Nanobody variants against the GIY-YIG domain of UvrC

The target is the GIY-YIG domain of UvrABC system protein C from Thermus thermophilus: ETPGVYLWKRGEEVLYVGKAKSLRARVKSYFHAEGKARRIAEEATGLDFIATRDEVEALLLEANLIKAHRPLYNV

The starting binder is a nanobody (VHH): QVQLVESGGGLVQAGGSLRLSCAASGFTSFIFAMAWFRRAPGKEREFVAYIGPLGTKTEYTDSVKGRFTISRDHAKNTVSLQMNSLRPEDTAVYYCAKWDDGPRGGYDYWGQGTRVTVSA

Co-folded model of the target and the binder:
Amino acid sequence: ETPGVYLWKRGEEVLYVGKAKSLRARVKSYFHAEGKARRIAEEATGLDFIATRDEVEALLLEANLIKAHRPLYNV
Amino acid sequence: QVQLVESGGGLVQAGGSLRLSCAASGFTSFIFAMAWFRRAPGKEREFVAYIGPLGTKTEYTDSVKGRFTISRDHAKNTVSLQMNSLRPEDTAVYYCAKWDDGPRGGYDYWGQGTRVTVSA
């Protein structure tokens, strides 16, 4: 029920970085995902999550992590 | 305290079935890949089955395909291994393990193991 950023990982590789208003709700959506989201969940070996104080912090953190890792599934 | 505990092992005749269970406790989340390994007497530990973080992706070593099924229940924090059509060569101690995506990599937590003996 907290805002934050999540990282789908395969070992040290970050496959996808996402932002959510509710991390729990966003993760639940992956259980029924299709297309790209399903491929991410199938390729990943784990999920890391970073709670933030608010949505502004989540947005900034998401942008920085995408720049740092250039994940395969973030365009 | 982080812990993996296997159960369900025992003695069974060839052709029989067993269901192993791995209970995970103490983890912040249950969203990580897990696997079963086994160690037969006099042999090195070998991979048996893998299940992805959400349970949608599975992999098996060739010798168990079609006979073993790995599954998980996120509500109960468990991973199971249904073993059918057991053979004497399946005799081993079976371990569940948690995958680590950190710098060390590999499987970082292991259970104590549960013994499976398949008699001819």

The site on the target spans strands (Trp8, Arg10, Thr45, Gly46, Leu47, Phe49), helices (Val27, Tyr30, Phe31, Arg38, Ala41, Glu42) and loops (Gly11, Ala44). Numbering runs sequentially along each chain, without an antibody scheme.

All structures here are computed, and every effect on binding comes from a calculated interface score rather than an experiment. Each round mutates the parent, meaning the best binder so far.

Round 1. What happens with Tyr50→Arg and Leu54→His, both in CDR2? Prediction: The variant scores far below the parent and has no reliable pose. In the parent, Leu54 rests against the target's aromatic Trp8, Tyr30 and Phe31, while Tyr50 grazes target Ala44 and Thr45. Polar histidine may suit that aromatic patch poorly, but either mutation could be responsible.

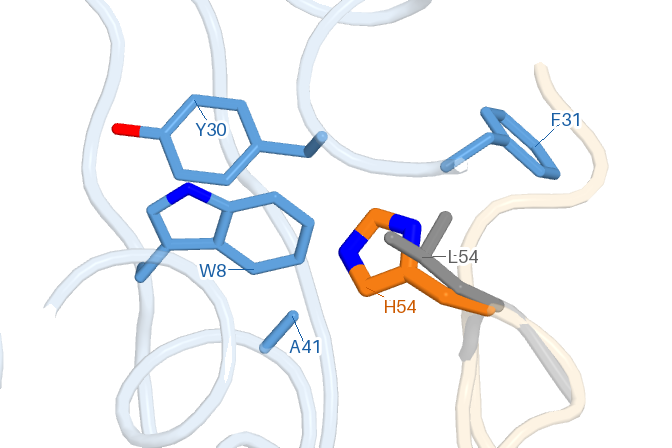
Leu54→His is overlaid on the parent's pose, with the old side chain gray, the new one orange, and target Trp8, Tyr30, Phe31 and Ala41 blue. Only one of the repeated predictions is pictured each time, with dashes for its possible hydrogen bonds; the description keeps to bonds found in a majority of the models.

Round 2. How does Ala33→Asn in CDR1 fare? Prediction: It is far inferior by the score. Ala33 sits against target Thr45, and their backbones share a hydrogen bond. Such a close approach probably leaves little room for asparagine, and the variant cannot be placed with confidence.

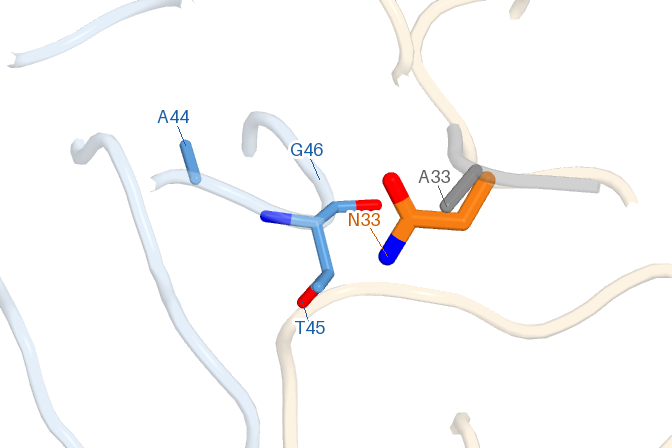
Ala33→Asn is laid onto the parent's pose beside target Ala44, Thr45 and Gly46.

Round 3. What does Leu54→Thr do? Prediction: The design lands far below the parent, with no dependable pose. Threonine is shorter than leucine and carries a hydroxyl, so it likely covers target Trp8, Tyr30 and Phe31 less well.

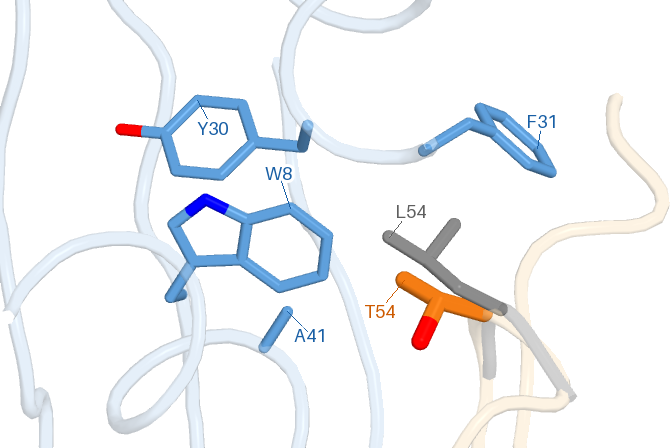
Leu54→Thr appears on the parent's pose with target Trp8, Tyr30 and Phe31.

Round 4. What follows from Ala33→Tyr? Prediction: This scores far below the parent. No convincing complex emerges. A bulky ring in place of a methyl group plausibly keeps the binder's backbone from pairing with target Thr45.

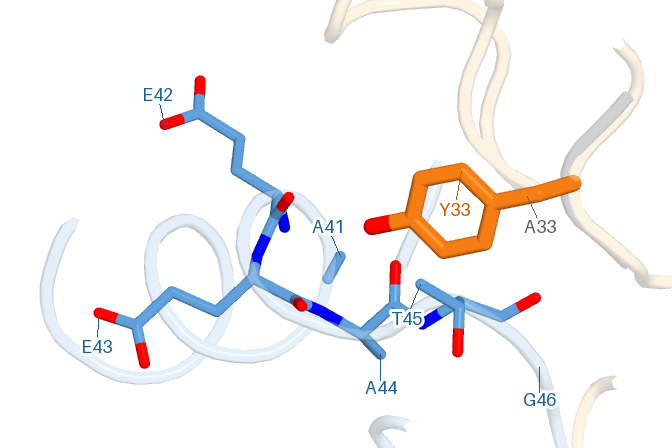
Ala33→Tyr is overlaid on the parent's pose near target residues Ala41 through Gly46.

Round 5. How do Phe32→Leu in CDR1 and Gly102→Gln in CDR3 fare together? Prediction: The pair is far inferior by the score, and its pose is uncertain. Phe32 only brushes target Thr45 and Gly46, as Gly102 does target Glu12. These light contacts do not explain the loss, which might instead involve loop shape.

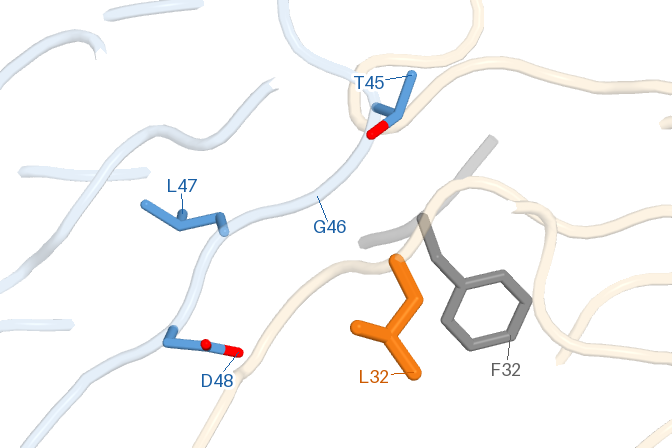
Phe32→Leu is shown with target Thr45, Gly46, Leu47 and Asp48.

Round 6. What is the effect of Ile31→Arg in CDR1? Prediction: The score falls far below the parent's. Ile31 nestles against target Trp8 and Leu47 and makes a backbone hydrogen bond with the latter. A long, charged side chain seems ill suited to this hydrophobic spot, and the variant finds no clear pose.

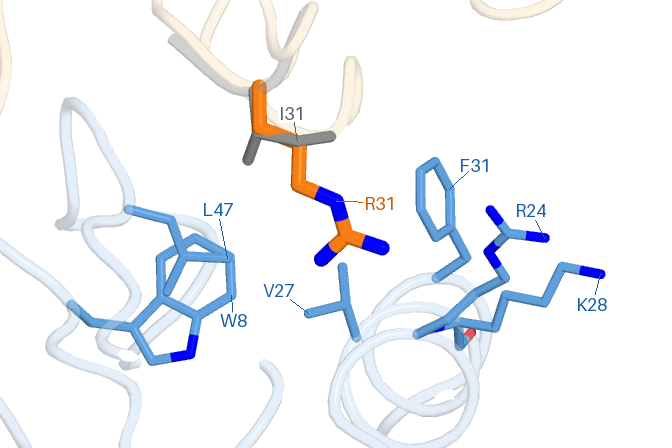
Ile31→Arg is laid onto the parent's pose near target Trp8, Val27, Phe31 and Leu47.

Round 7. What about Ile31→Phe together with Pro103→Glu in CDR3? Prediction: By the score this is far inferior, and no trustworthy pose results. Phenylalanine is hydrophobic but may not match the space beside target Trp8 and Leu47. Pro103 skims target Glu12, so charge repulsion from the new glutamate is another possibility.

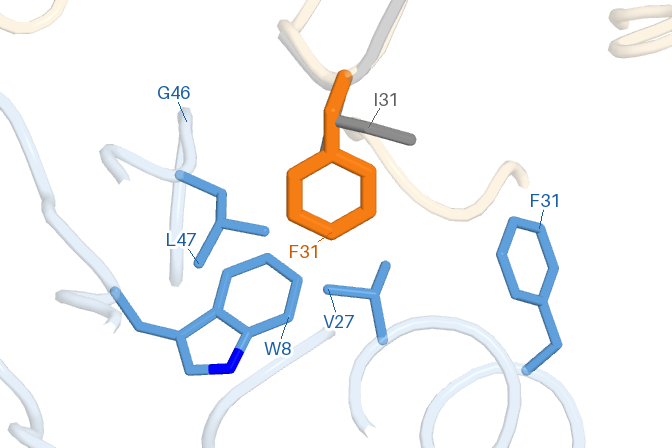
Ile31→Phe appears on the parent's pose with target Trp8, Val27, Phe31 and Leu47.

Round 8. How does Lys57→Asn in CDR2 compare? Prediction: It scores far below the parent and cannot be reliably positioned. Lys57 lies against target Glu42. Asparagine has neither its reach nor its positive charge, both of which may matter beside an acidic residue.

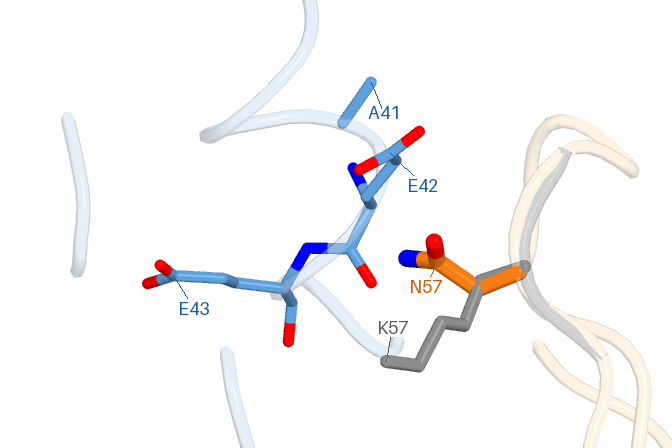
Lys57→Asn is overlaid on the parent's pose beside target Ala41, Glu42 and Glu43.

Round 9. What comes of Asp101→Arg in CDR3? Prediction: The variant scores above the parent and replaces it. Asp101 contacts target Lys9, Gly11 and Thr45, with hydrogen bonds to Thr45 and the backbones of Gly11 and Gly46. Arg101 makes no lasting contact, but binder Ile31 now reaches target Phe31, and binder Thr56 hydrogen-bonds to target Glu42. The benefit may therefore come from the binder settling differently.

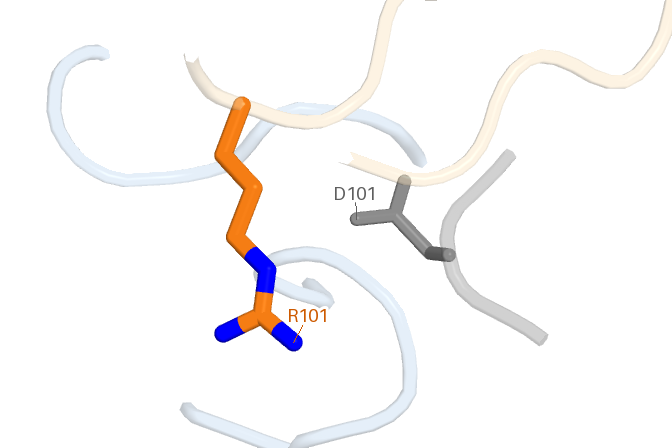
Asp101→Arg is shown with the old binder laid onto the new pose and no target residue close enough to draw.

Round 10. What happens with Phe30→Ser in CDR1 plus Asp100→Tyr in CDR3? Prediction: The combination is far inferior to the new parent by the score, with no settled pose. Phe30 has no consistent target contact and Asp100 only grazes target Gly11, so the contacts leave this result unexplained.

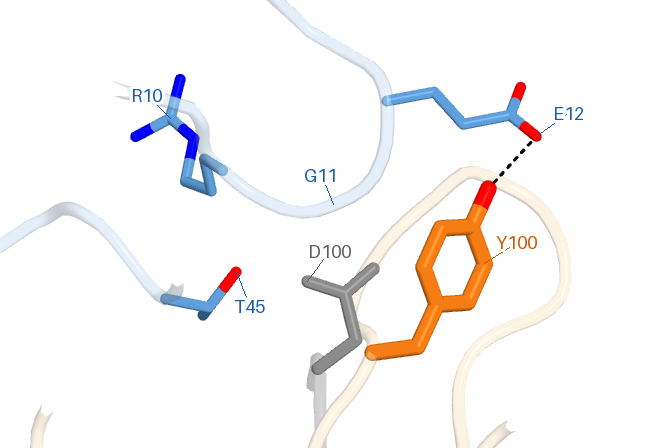
Asp100→Tyr is shown near target Arg10, Gly11, Glu12 and Thr45.

Round 11. How does Asp100→Arg fare? Prediction: It scores below the parent. Both side chains make only faint contact with target Gly11, so the contacts do not reveal why reversing this charge is unfavorable.

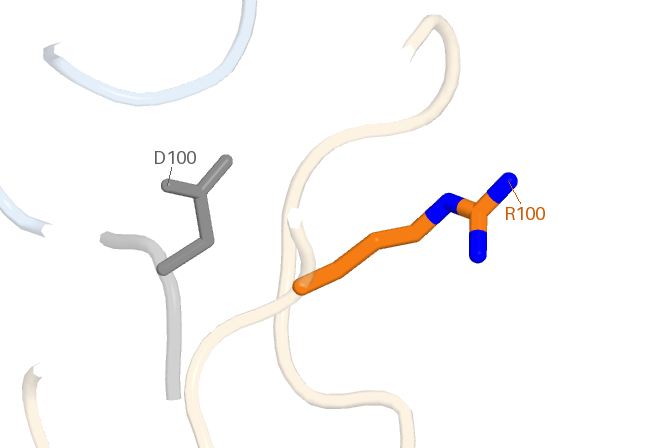
Asp100→Arg appears with the old binder laid onto the new pose and no target residue within drawing range.

Round 12. What does Leu54→Gln do? Prediction: The design drops far below the parent and lacks a credible pose. In this parent, Leu54 touches target Ala41 as well as Trp8, Tyr30 and Phe31. Glutamine is similar in size, which points to its polar amide as the likely problem.

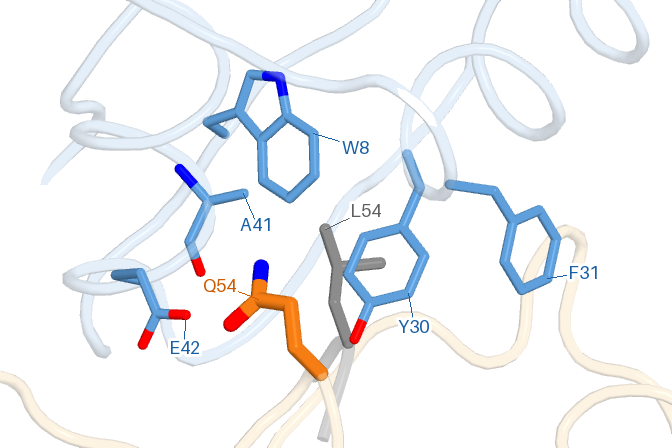
Leu54→Gln is shown among target Trp8, Tyr30, Phe31, Ala41 and Glu42.

Round 13. What is the effect of Trp99→Ala in CDR3? Prediction: It is superior by the score and is carried forward alongside Arg101. Both residues merely brush target Thr45. Elsewhere, the backbone of binder Asp100 gains hydrogen bonds to target Gly11 and Thr45, and binder Ser29 gains one to the backbone of target Leu47, although binder Ile31 loses contact with target Phe31. Removing the large ring may let CDR3 lie closer to the target.

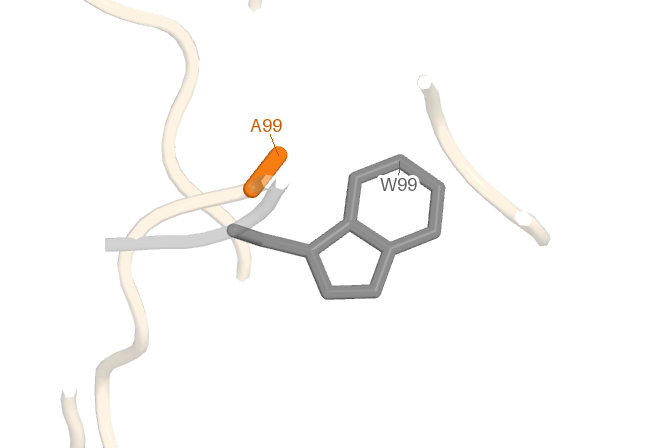
Trp99→Ala is shown with no target residue near enough to draw.

Round 14. How do Ala33→Leu and Leu54→Asn fare together? Prediction: They score far below the parent, leaving the pose unresolved. Leucine may crowd the backbone pairing with target Thr45, while asparagine brings a polar group to target Trp8, Tyr30, Phe31 and Ala41. Both ideas fit earlier rounds, but this pair cannot separate them.

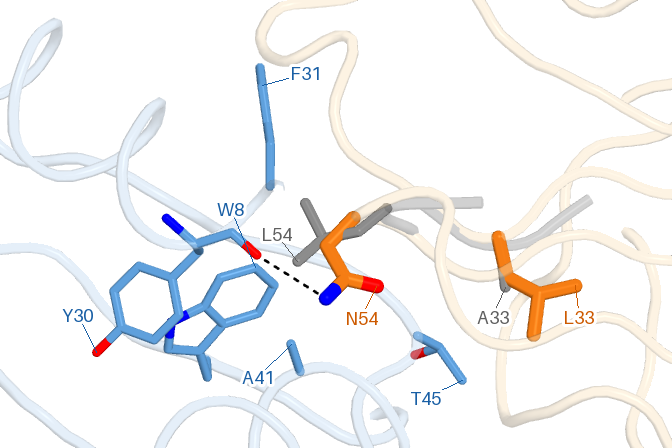
Leu54→Asn and Ala33→Leu appear with target Trp8, Tyr30, Phe31, Ala41 and Thr45.

Round 15. What follows from Tyr50→His? Prediction: The variant is far inferior by the score. Tyr50 lightly touches target Ala44 and Thr45, whereas His50 keeps no regular contact. So small a change hardly explains the drop, and tyrosine may also support the binder's own loops.

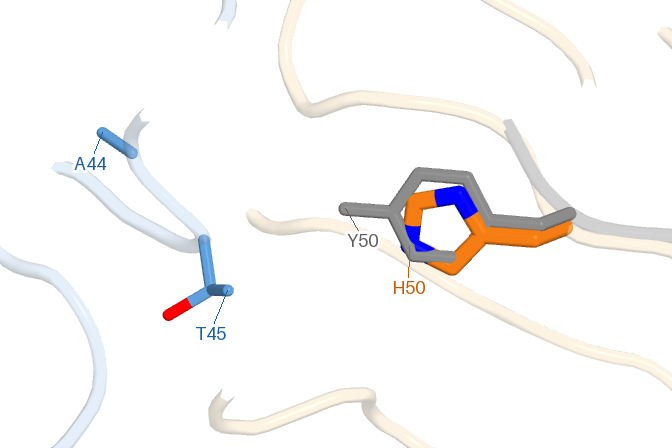
Tyr50→His is shown beside target Ala44 and Thr45.

Round 16. What about Leu54→Asp with Gly102→Met? Prediction: This pair ends far below the parent, without a reliable pose. Burying a carboxylate against target Trp8, Tyr30, Phe31 and Ala41 is probably costly. Replacing flexible Gly102, which now grazes target Thr45, could contribute too.

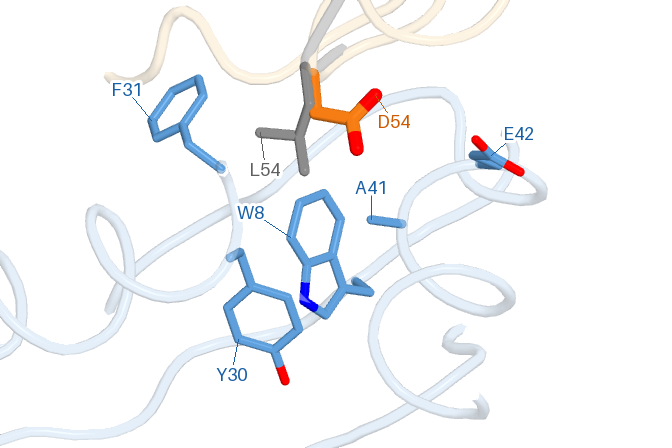
Leu54→Asp is laid onto the parent's pose near target Trp8, Tyr30, Phe31 and Ala41.

Round 17. How does Ala99→His compare? Prediction: It scores below the parent. His99 presses against target Thr45 more than alanine does, binder Ile31 regains target Phe31, and binder Arg101 forms a salt bridge with target Asp48. However, the hydrogen bonds that binder Ser29 and Asp100 gain in round 13 disappear. This suggests that they outweigh the new contacts and depend on a small residue at position 99.

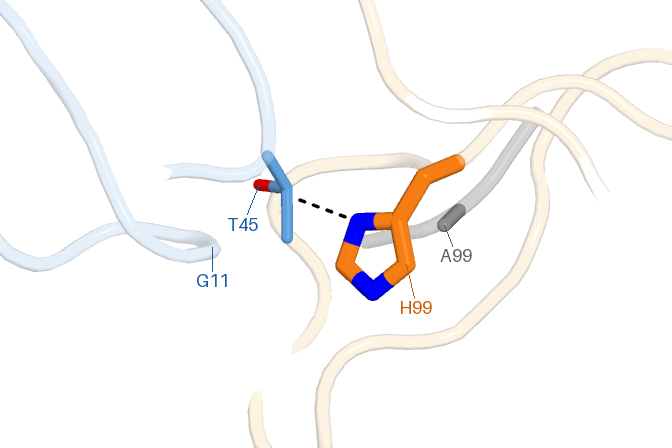
Ala99→His is shown with target Gly11 and Thr45.

Round 18. What happens with Leu54→Ile and Arg101→Thr? Prediction: The variant scores above the parent, and both mutations are kept. Ile54 retains leucine's contacts with target Phe31 and Ala41 but gives up Trp8 and Tyr30. Thr101, like Arg101, only skims target Arg10, Gly11 and Thr45. Position 54 stays hydrophobic, but the contacts do not explain the gain, and neither mutation can be credited alone.

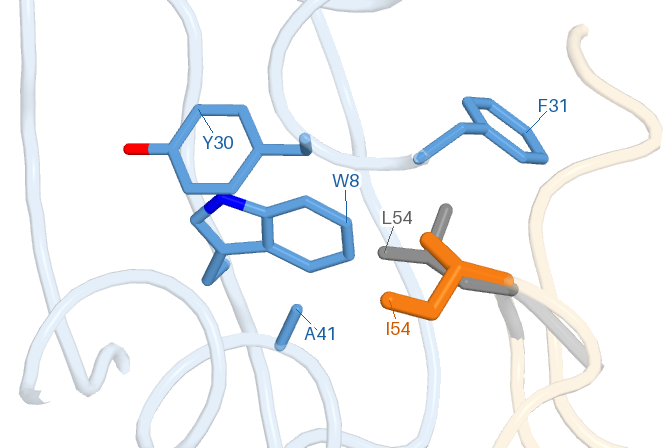
Leu54→Ile is shown among target Trp8, Tyr30, Phe31 and Ala41.

The best design overall carries Leu54→Ile, Trp99→Ala and Asp101→Thr. It scores far above the start and has a confidently predicted interface.

Its sequence is: QVQLVESGGGLVQAGGSLRLSCAASGFTSFIFAMAWFRRAPGKEREFVAYIGPIGTKTEYTDSVKGRFTISRDHAKNTVSLQMNSLRPEDTAVYYCAKADTGPRGGYDYWGQGTRVTVSA

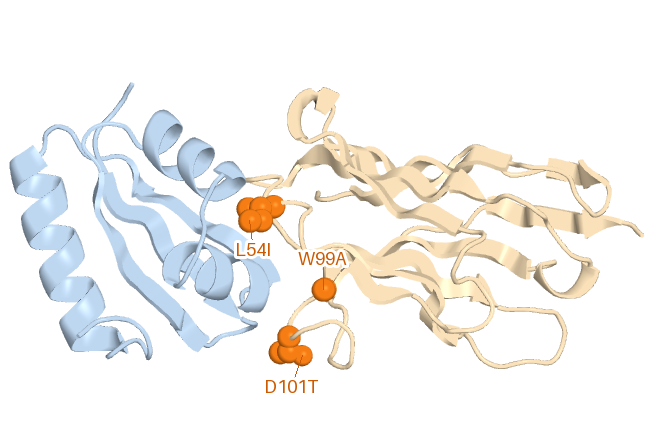
The whole final complex has the target pale blue, the binder pale orange, and the side chains that differ from the start as orange spheres.

What does this target want from a binder? The predictions favor branched hydrophobic side chains at two binder positions: isoleucine at 31, against target Trp8, Val27 and Leu47, and leucine or isoleucine at 54, against target Phe31 and Ala41. Around them, binder Pro53 covers target Trp8, Ala44 and Thr45, binder Ser29 meets target Phe49, and framework His74 meets target Phe31. Target Glu42 is served by a hydrogen bond from binder Thr56 and the long, positive side chain of binder Lys57.

They also favor backbone pairing, from binder Ile31, Ala33 and Asp100 to target Leu47, Thr45 and Gly11 respectively. Alanine is preferred at binder positions 33 and 99, probably because it allows that close approach.

By the score, the binder changes to avoid are polar residues at 54, added bulk at 33 or 99, arginine at 31 or 100, asparagine at 57 and histidine at 50. Aspartate at 101 is also disfavored despite its hydrogen bonds, so a side chain is best judged by its predicted effect on the whole interface.